Q: The target is bacterial translation initiation factor IF-3.

Target sequence: MEVKIISKDFLLNEEIREKEVRVIGSNNEQLGIILTKEALRIAEEKELDLVLIAPTANPPVCKIMDYGKFLYEQSKKEKEARKNQKIVNIKEIRLSPNIEEHDIAIKANNARKFLLDGDKVKVTVRFRGREADYSHVGHDILNSFSSRLEDVCVIEKPAKLEGRNMILILAPKRA

Starting minibinder sequence: QKLTRKERSELFLELMEELIEKYEKRFPGDKKRADKLVTMIAQRIFDYHKDHPDASKEEFEEFLEELEREFDKLQ

Here is the predicted structure of the unmutated complex.
């Protein structure tokens, strides 16, 4: 597999070289496959941008939106996420379904550090294939994991299979 | 670990491509329905990307798996 080496934000407006594009309107309506020139005209009339959101589709998918506002809102959301991280952080630790006890102990020690720092820990066992075939394995792994941390945490959300992920949430012991 | 903005954009594009490729051939005798599905997939993934700028790789992948389950049920 050849990895794309170019980091790309979205191509905009006249940067879009395809002749036809699938277009999502500014109100999330599907405008269908239309000429790129027509999509540009529609965006310009609305004082919006044509943004290439799915370049690998054939034809590609574009969205008509205010790109400057999108960038501003992304920056604002990122700043809010960092501010909330200072209040309460959740660290994720992933366990494979075939993890061995030695590796469970290593991952639990990392979780201990997070819990002692006041962070919550989301522990995830991710399954491939049929989830029902692996449910008891996930519970066993997460029970072994959490049992190593009983002195520093409480279980905020018990282990539960949600889709292909079994998720346990641990919170620090504190009044 | 948190993804950088560059890593998140790269993940977004990779996963977008994967899902579109999977579903563009879902209805081989119904091009109009395939086009609508591809457009909807792109919209849903973009909206998630926009609304969750601090999503982990695993959270993004979980969203896409849930989306796959939803679209696998379409007739």
């Amino acid at each position: 597999m050849e990895v794309k080496i170019i980091s790309k934000d979205f191509l905009l407006n006249e940067e879009i070289r395809e002749k036809e594009v699938r277009v999502i309107g500014s109100n999330n309506e599907q405008l269908g496959i239309i000429l790129t020139k027509e999509a540009l005209r529609i965006a310009e009339e609305k004082e919006l941008d044509l943004v290439l959101i799915a370049p690998t589709a054939n034809p590609p998918v574009c969205k008509i939106m205010d790109y400057g506002k999108f960038l501003y809102e992304q920056s604002k959301k990122e700043k809010e996420a960092r501010k909330n991280q200072k209040i309460v952080n959740i660290k994720e630790i992933r366990l494979s379904p075939n993890i061995e006890e030695h590796d469970i102990a290593i991952k639990a020690n990392n979780a201990r550090k997070f819990l002692l720092d006041g962070d919550k820990v989301k522990v995830t066992v991710r399954f491939r294939g049929r989830e029902a075939d692996y449910s008891h394995v996930g519970h066993d792994i997460l029970n072994s994991f959490s049992s190593r941390l009983e002195d520093v945490c409480v279980i905020e959300k018990p282990a539960k299979l949600e889709g292909r992920n079994m998720i346990l949430i641990l919170a620090p012991k504190r009044a | 670990q948190k993804l950088t903005r560059k890593e998140r954009s790269e993940l977004f594009l990779e996963l977008m491509e994967e899902l579109i490729e999977k579903y563009e051939k879902r209805f081989p005798g119904d091009k109009k329905r395939a086009d609508k599905l591809v457009t909807m997939i792109a919209q849903r993934i973009f909206d998630y990307h926009k609304d969750h700028p601090d999503a982990s790789k695993e959270e993004f992948e979980e969203f896409l798996e849930e989306l796959e389950r939803e679209f696998d049920k379409l007739q």

A: All structures and binding effects discussed here are inferred by computation, not observed.

Q: What happens with the binder mutations E10Y, I20A and F46M?

A: The modelled interface deteriorates sharply. Binder Phe46 lay against target Phe10, Ile53, Lys63, Met65 and Phe70, and binder Ile20 against target Ala57. In a different pose, their replacements only graze target Asp66 and Tyr72, while binder Tyr10 hydrogen-bonds to target Asp9 and touches Leu71. Losing the well-surrounded ring may matter most, but no mutation is isolated. The start remains the working design.

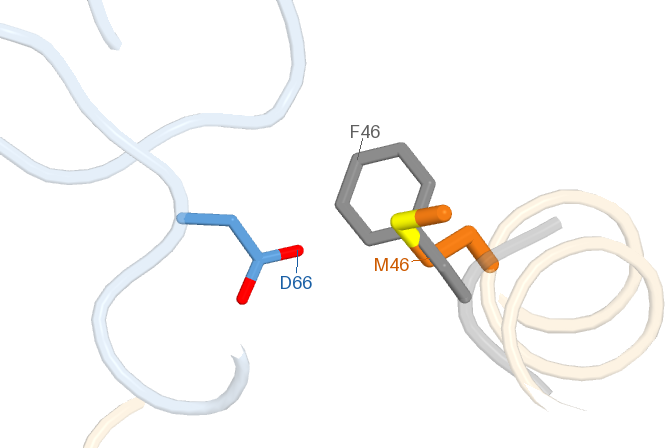
F46M near target Asp66, with the old binder laid onto the new pose, the old side chain gray, the new one orange and the target blue. These views use one predicted model apiece and draw its polar contacts as dashes; only those that persist from model to model count as bonds in the text.

Q: How does M16W, in the first helix, fare?

A: It is predicted to be very harmful. Binder Met16 rested on target Ala54, and with tryptophan no reliable pose emerges. The rigid rings are probably too bulky there.

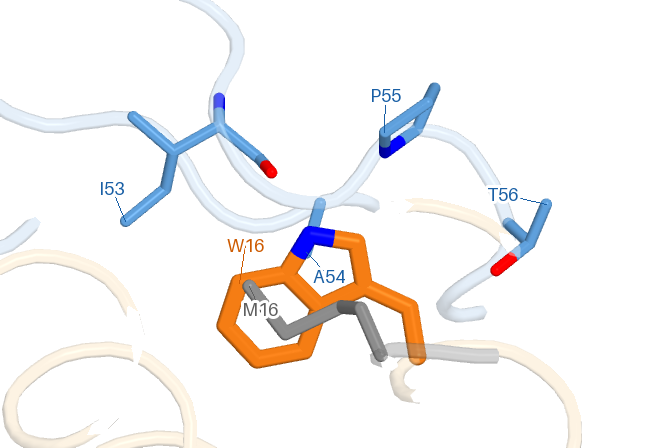
M16W laid onto the earlier pose, beside target Ile53, Ala54, Pro55 and Thr56.

Q: And M16E with E58K?

A: The modelled interface deteriorates badly, leaving the binder's placement uncertain. Binder Glu58 had no lasting contact, so the likelier cause is the charge of binder Glu16 against nonpolar target Ala54.

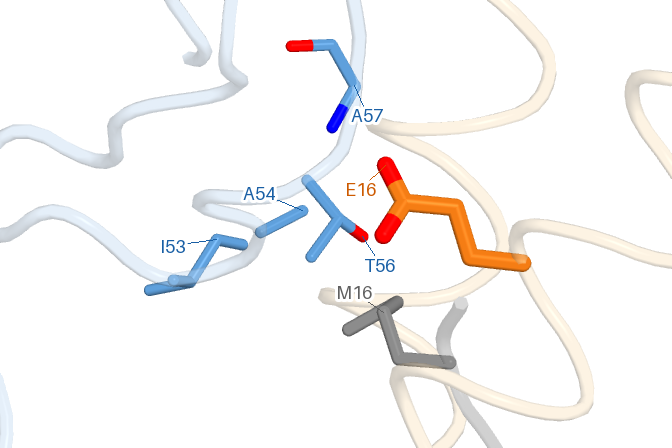
M16E laid onto the earlier pose, near target Ile53, Ala54, Thr56 and Ala57.

Q: What does R8L do?

A: The prediction is that it does great harm. Binder Arg8 formed a salt bridge with target Glu78, and the variant has no dependable pose. This part of the first helix seems to need a polar interaction, which leucine cannot supply.

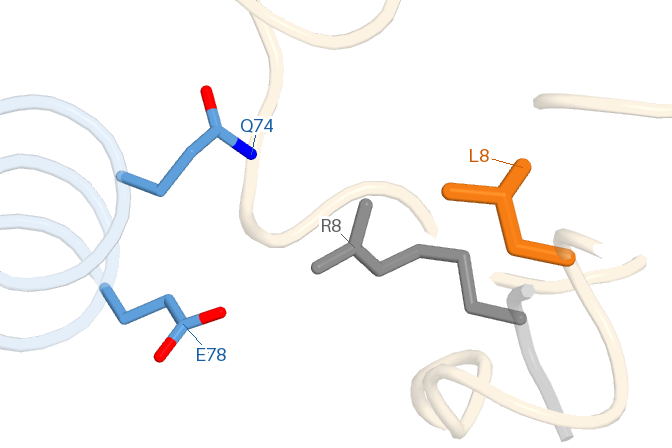
R8L laid onto the earlier pose, with target Gln74 and Glu78.

Q: What about E58Y, in the third helix?

A: It is predicted to be harmless, but brings no gain and is not kept. Binder Glu58 had no regular partner, and tyrosine merely brushes target Arg174. Elsewhere, binder Pro53 loses touch with target Glu78.

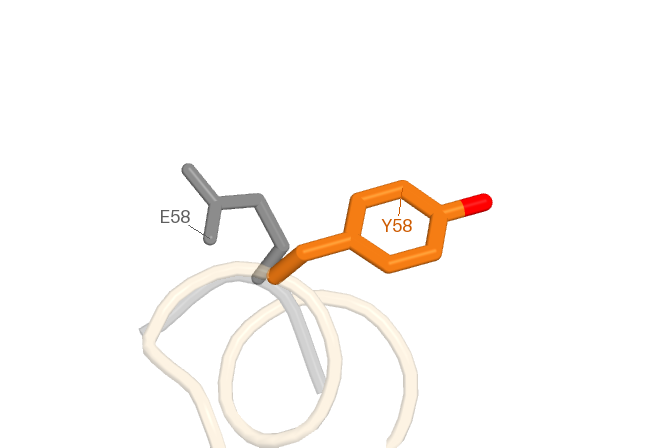
E58Y with the old binder laid onto the new pose and no target residue close enough to draw.

Q: How do R5L and E10R turn out?

A: The modelled interface deteriorates. Binder residue 5 trades its salt bridge with target Asp9 for packing against Gln74, while binder residue 10 stays unengaged. The pose shifts, breaking the salt bridges to target Glu78 and Lys77 and bringing binder Lys31 near the similarly positive target Arg22. Poorer charge pairing plausibly explains the loss.

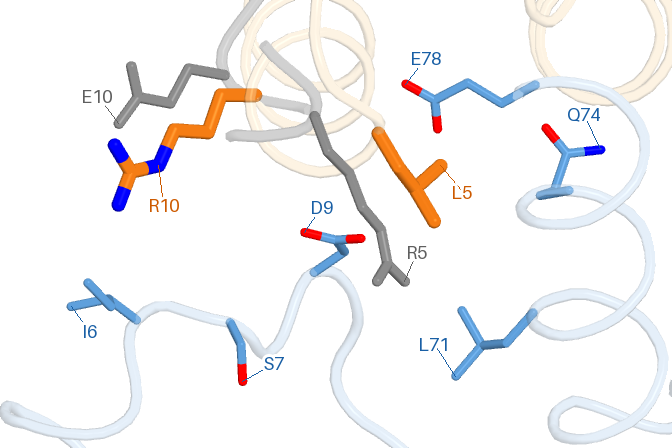
R5L and E10R, with target residues including Asp9, Gln74 and Glu78.

Q: And K50R, in the second helix?

A: The modelled interface holds level, so lysine stays. Both side chains lie against target Phe70. Arginine moves a backbone hydrogen bond from target Lys77 to Gln74 and sits near Lys77's positive charge, apparently an even trade.

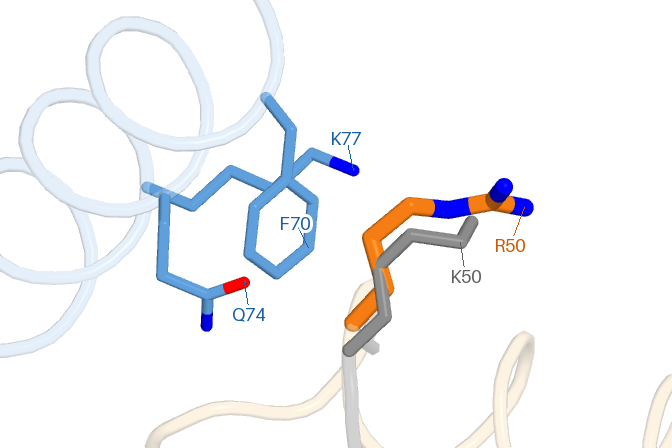
K50R beside target Phe70, Gln74 and Lys77.

Q: What follows from R5Y, M16V and T39W?

A: Together they are predicted to be very harmful, and no trustworthy pose remains. Binder Arg5 had paired with target Asp9, Met16 had touched target Ala54, and Thr39 had nestled against target Ile24 and Gln30. Tryptophan may overfill the threonine's space, though the lost salt bridge could also contribute.

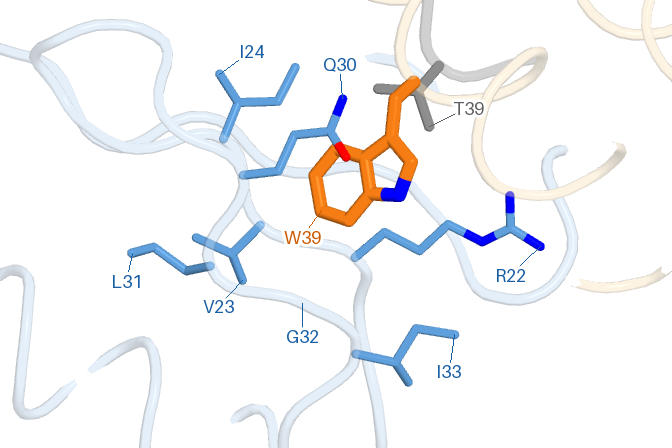
T39W among target residues including Arg22, Ile24 and Gln30.

Q: What does A34Q, in the second helix, do?

A: It is predicted to be helpful and enters the working design. Neither alanine nor glutamine makes a steady target contact here. Binder Lys36 gains packing against target Gln30, but the contacts do not show why.

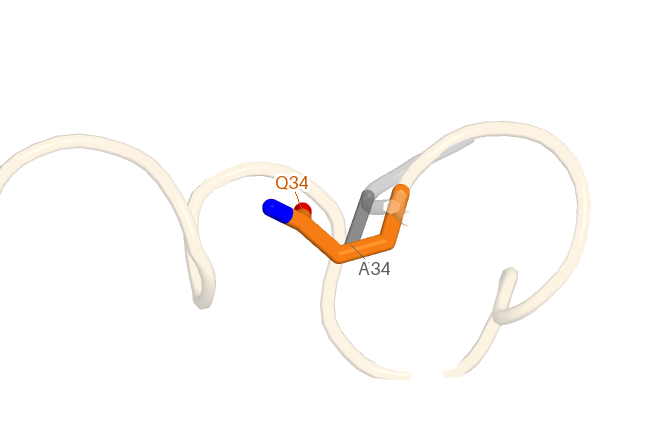
A34Q, with no target residue near enough to draw.

Q: How about adding K36R and P53V?

A: The modelled interface improves, and both are kept. Binder Arg36 preserves lysine's packing and backbone hydrogen bond with target Gln30. In the binder's loop, Pro53 touched only target Lys77, whereas Val53 also reaches Glu78. Valine may fit better against the carbon stretches of these charged side chains, although either mutation could be responsible.

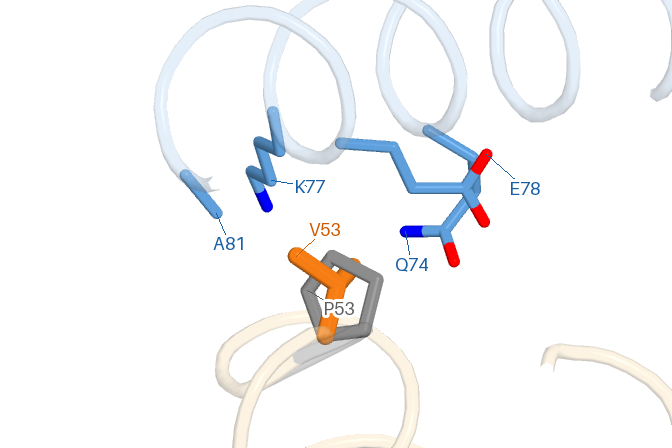
P53V with target Gln74, Lys77, Glu78 and Ala81.

Q: What about Q1I, V38W and T39Y?

A: The modelled interface deteriorates severely, with no credible pose. Binder Gln1 had no stable contact, but Val38 lay on target Arg22, and Thr39 on target Ile24 and Gln30. Large rings again seem ill suited to this close-fitting part of the second helix, though neither is tested alone.

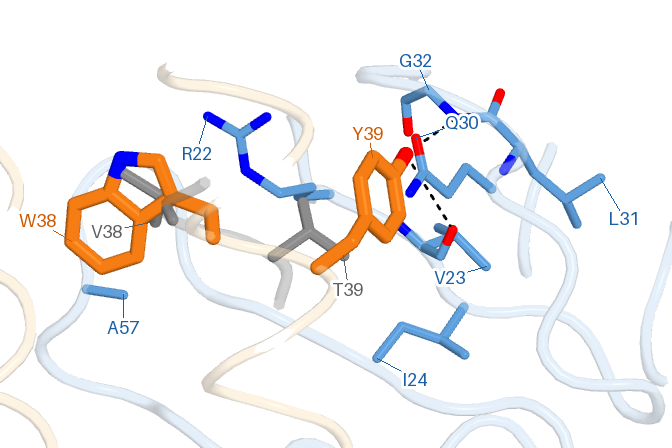
T39Y and V38W near target residues including Arg22, Ile24 and Gln30.

Q: And S9F, M40Y and H49F?

A: This combination is predicted to be helpful and joins the working design. Binder Phe9 replaces serine's hydrogen bond to target Asp9 with packing on Asp9 and Phe10. Binder Phe49 settles against that same Phe10, which histidine only skimmed. Binder Tyr40, like methionine, hardly reaches target Gln30, and binder Arg8 gains a hydrogen bond to target Gln74. Fuller nonpolar cover for target Phe10 is a reasonable explanation, but the credit belongs to the set.

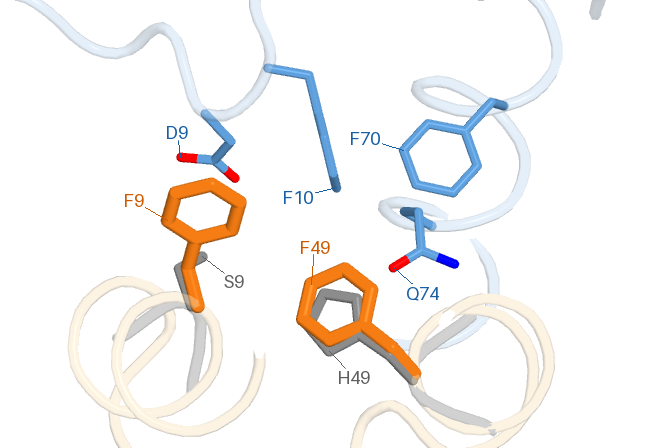
S9F and H49F with target Asp9, Phe10, Phe70 and Gln74.

Q: What happens with A42E, D51E and D54E?

A: They are predicted to be highly harmful, and the binder cannot be placed reliably. Binder Ala42 sat against target Val61, where a larger, charged residue probably fits poorly. Lengthening binder Asp51 and Asp54 might also disturb the former's salt bridge to target Lys77 and the latter's contact with target Ala81.

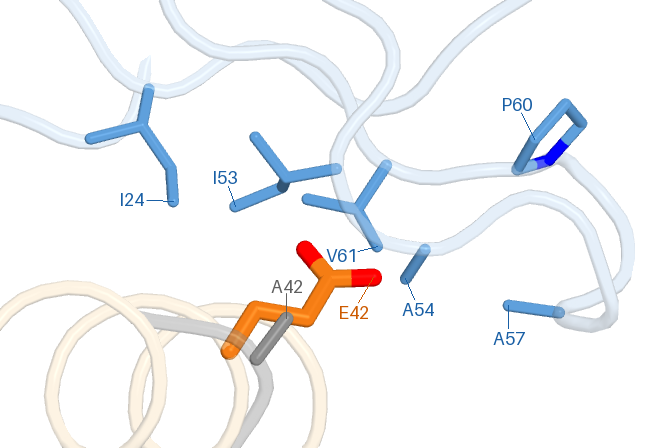
A42E laid onto the earlier pose, among target residues including Ile24, Ile53 and Val61.

Q: What does M16V do by itself?

A: It is predicted to be harmless, though methionine stays. Valine keeps the contact with target Ala54, while binder Phe9 and Phe12 pick up target Lys8 and Ile53, respectively. A modest nonpolar side chain seems sufficient. This points toward R5Y or T39W in the earlier variant containing M16V, although the working design has since changed.

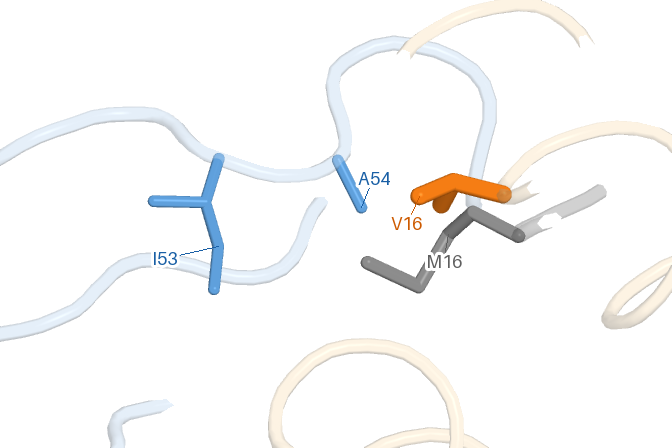
M16V beside target Ile53 and Ala54.

Q: And Q43L, in the second helix?

A: The predicted effect is neutral, and it is not adopted. Leucine meets target Ile24 and Asn28 just as glutamine does, suggesting that the amide is dispensable.

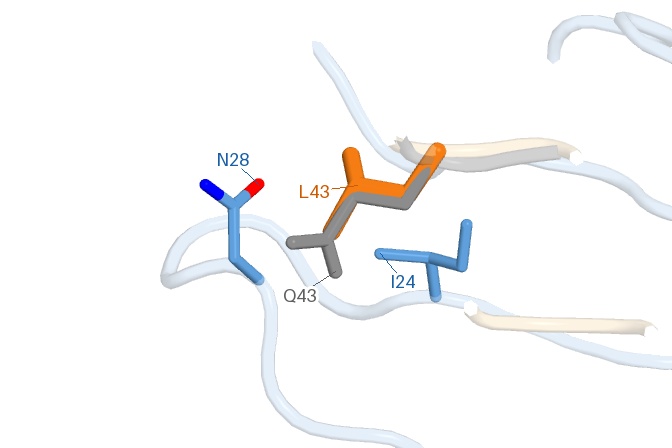
Q43L beside target Ile24 and Asn28.

Q: What if Q43L comes with L13M and E17A?

A: The modelled interface is about as good as before, so the working design stands. Binder Met13 keeps leucine's contact with target Pro55 and adds Phe10. Binder Ala17 still touches target Thr56, binder Leu43 retains glutamine's partners, and binder Phe9 gains target Lys8. The extra contacts bring no evident net benefit.

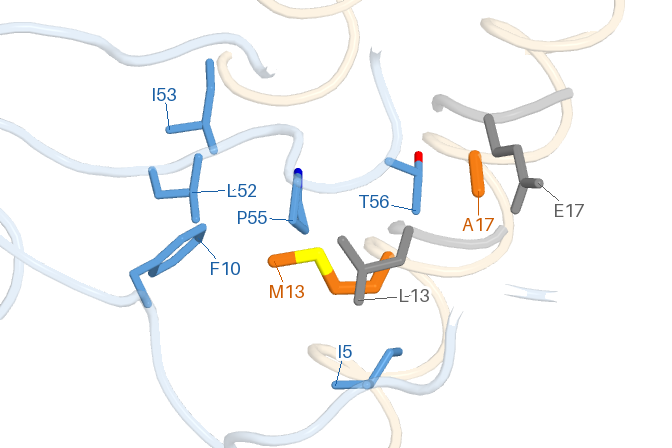
L13M and E17A with target residues including Phe10, Pro55 and Thr56.

Q: How does K50Q fare?

A: It is predicted to be harmless, without earning a place. Like lysine in the working design, glutamine rests on target Phe70 and makes backbone hydrogen bonds with Gln74 and Lys77. Reach and hydrogen bonding appear to matter more than charge.

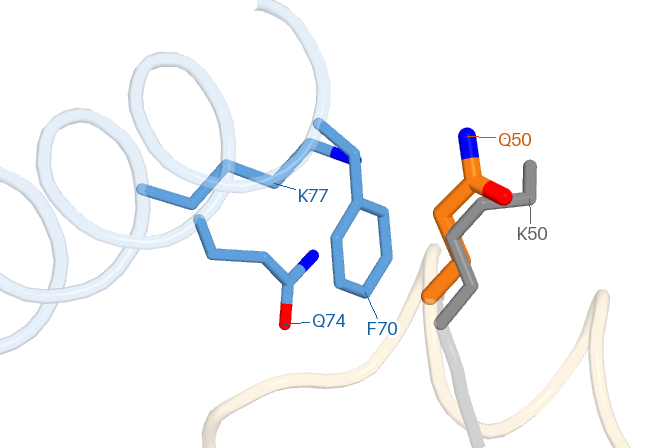
K50Q with target Phe70, Gln74 and Lys77.

Q: Which design is best overall?

A: It is the working design carrying S9F, A34Q, K36R, M40Y, H49F and P53V. Its interface is confidently modelled and predicted to be far better than the starting one.

Final sequence: QKLTRKERFELFLELMEELIEKYEKRFPGDKKRQDRLVTYIAQRIFDYFKDHVDASKEEFEEFLEELEREFDKLQ

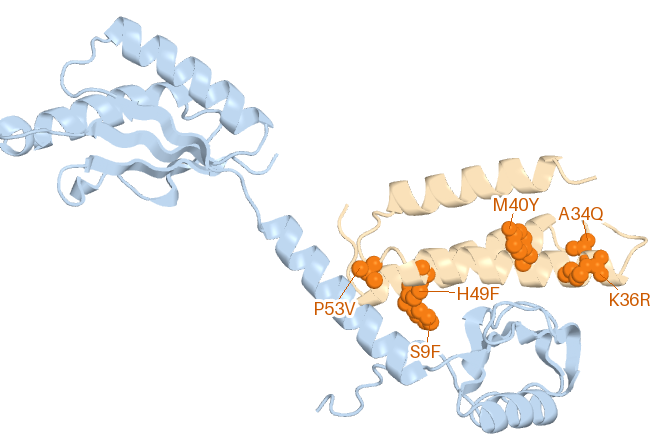
The final complex, with the target pale blue, the binder pale orange and side chains that differ from the start as orange spheres.

Q: What does this target want from a binder?

A: The predictions favor an aromatic cluster around target Phe10, built from binder Phe9, Phe12, Phe46 and Phe49, with Phe46 also reaching target Ile53, Met65 and Phe70. Against the target's strands, they favor compact side chains at binder positions 38, 39 and 42, and methionine or valine at 16.

Around this core they favor polar partners: binder Arg5 with target Glu78, Arg8 with target Gln74, Asp35 with target Arg22, Arg36 with target Gln30, and Asp51 with target Lys77, which binder Val53 also touches. Binder position 43 accepts glutamine or leucine, and 50 accepts lysine, arginine or glutamine.

The predictions argue against leucine at binder position 8 and tryptophan at 16. Less certainly, because these mutations came in groups, they disfavor glutamate at 16 or 42, large rings at 38 or 39, and replacing binder Arg5 or Phe46.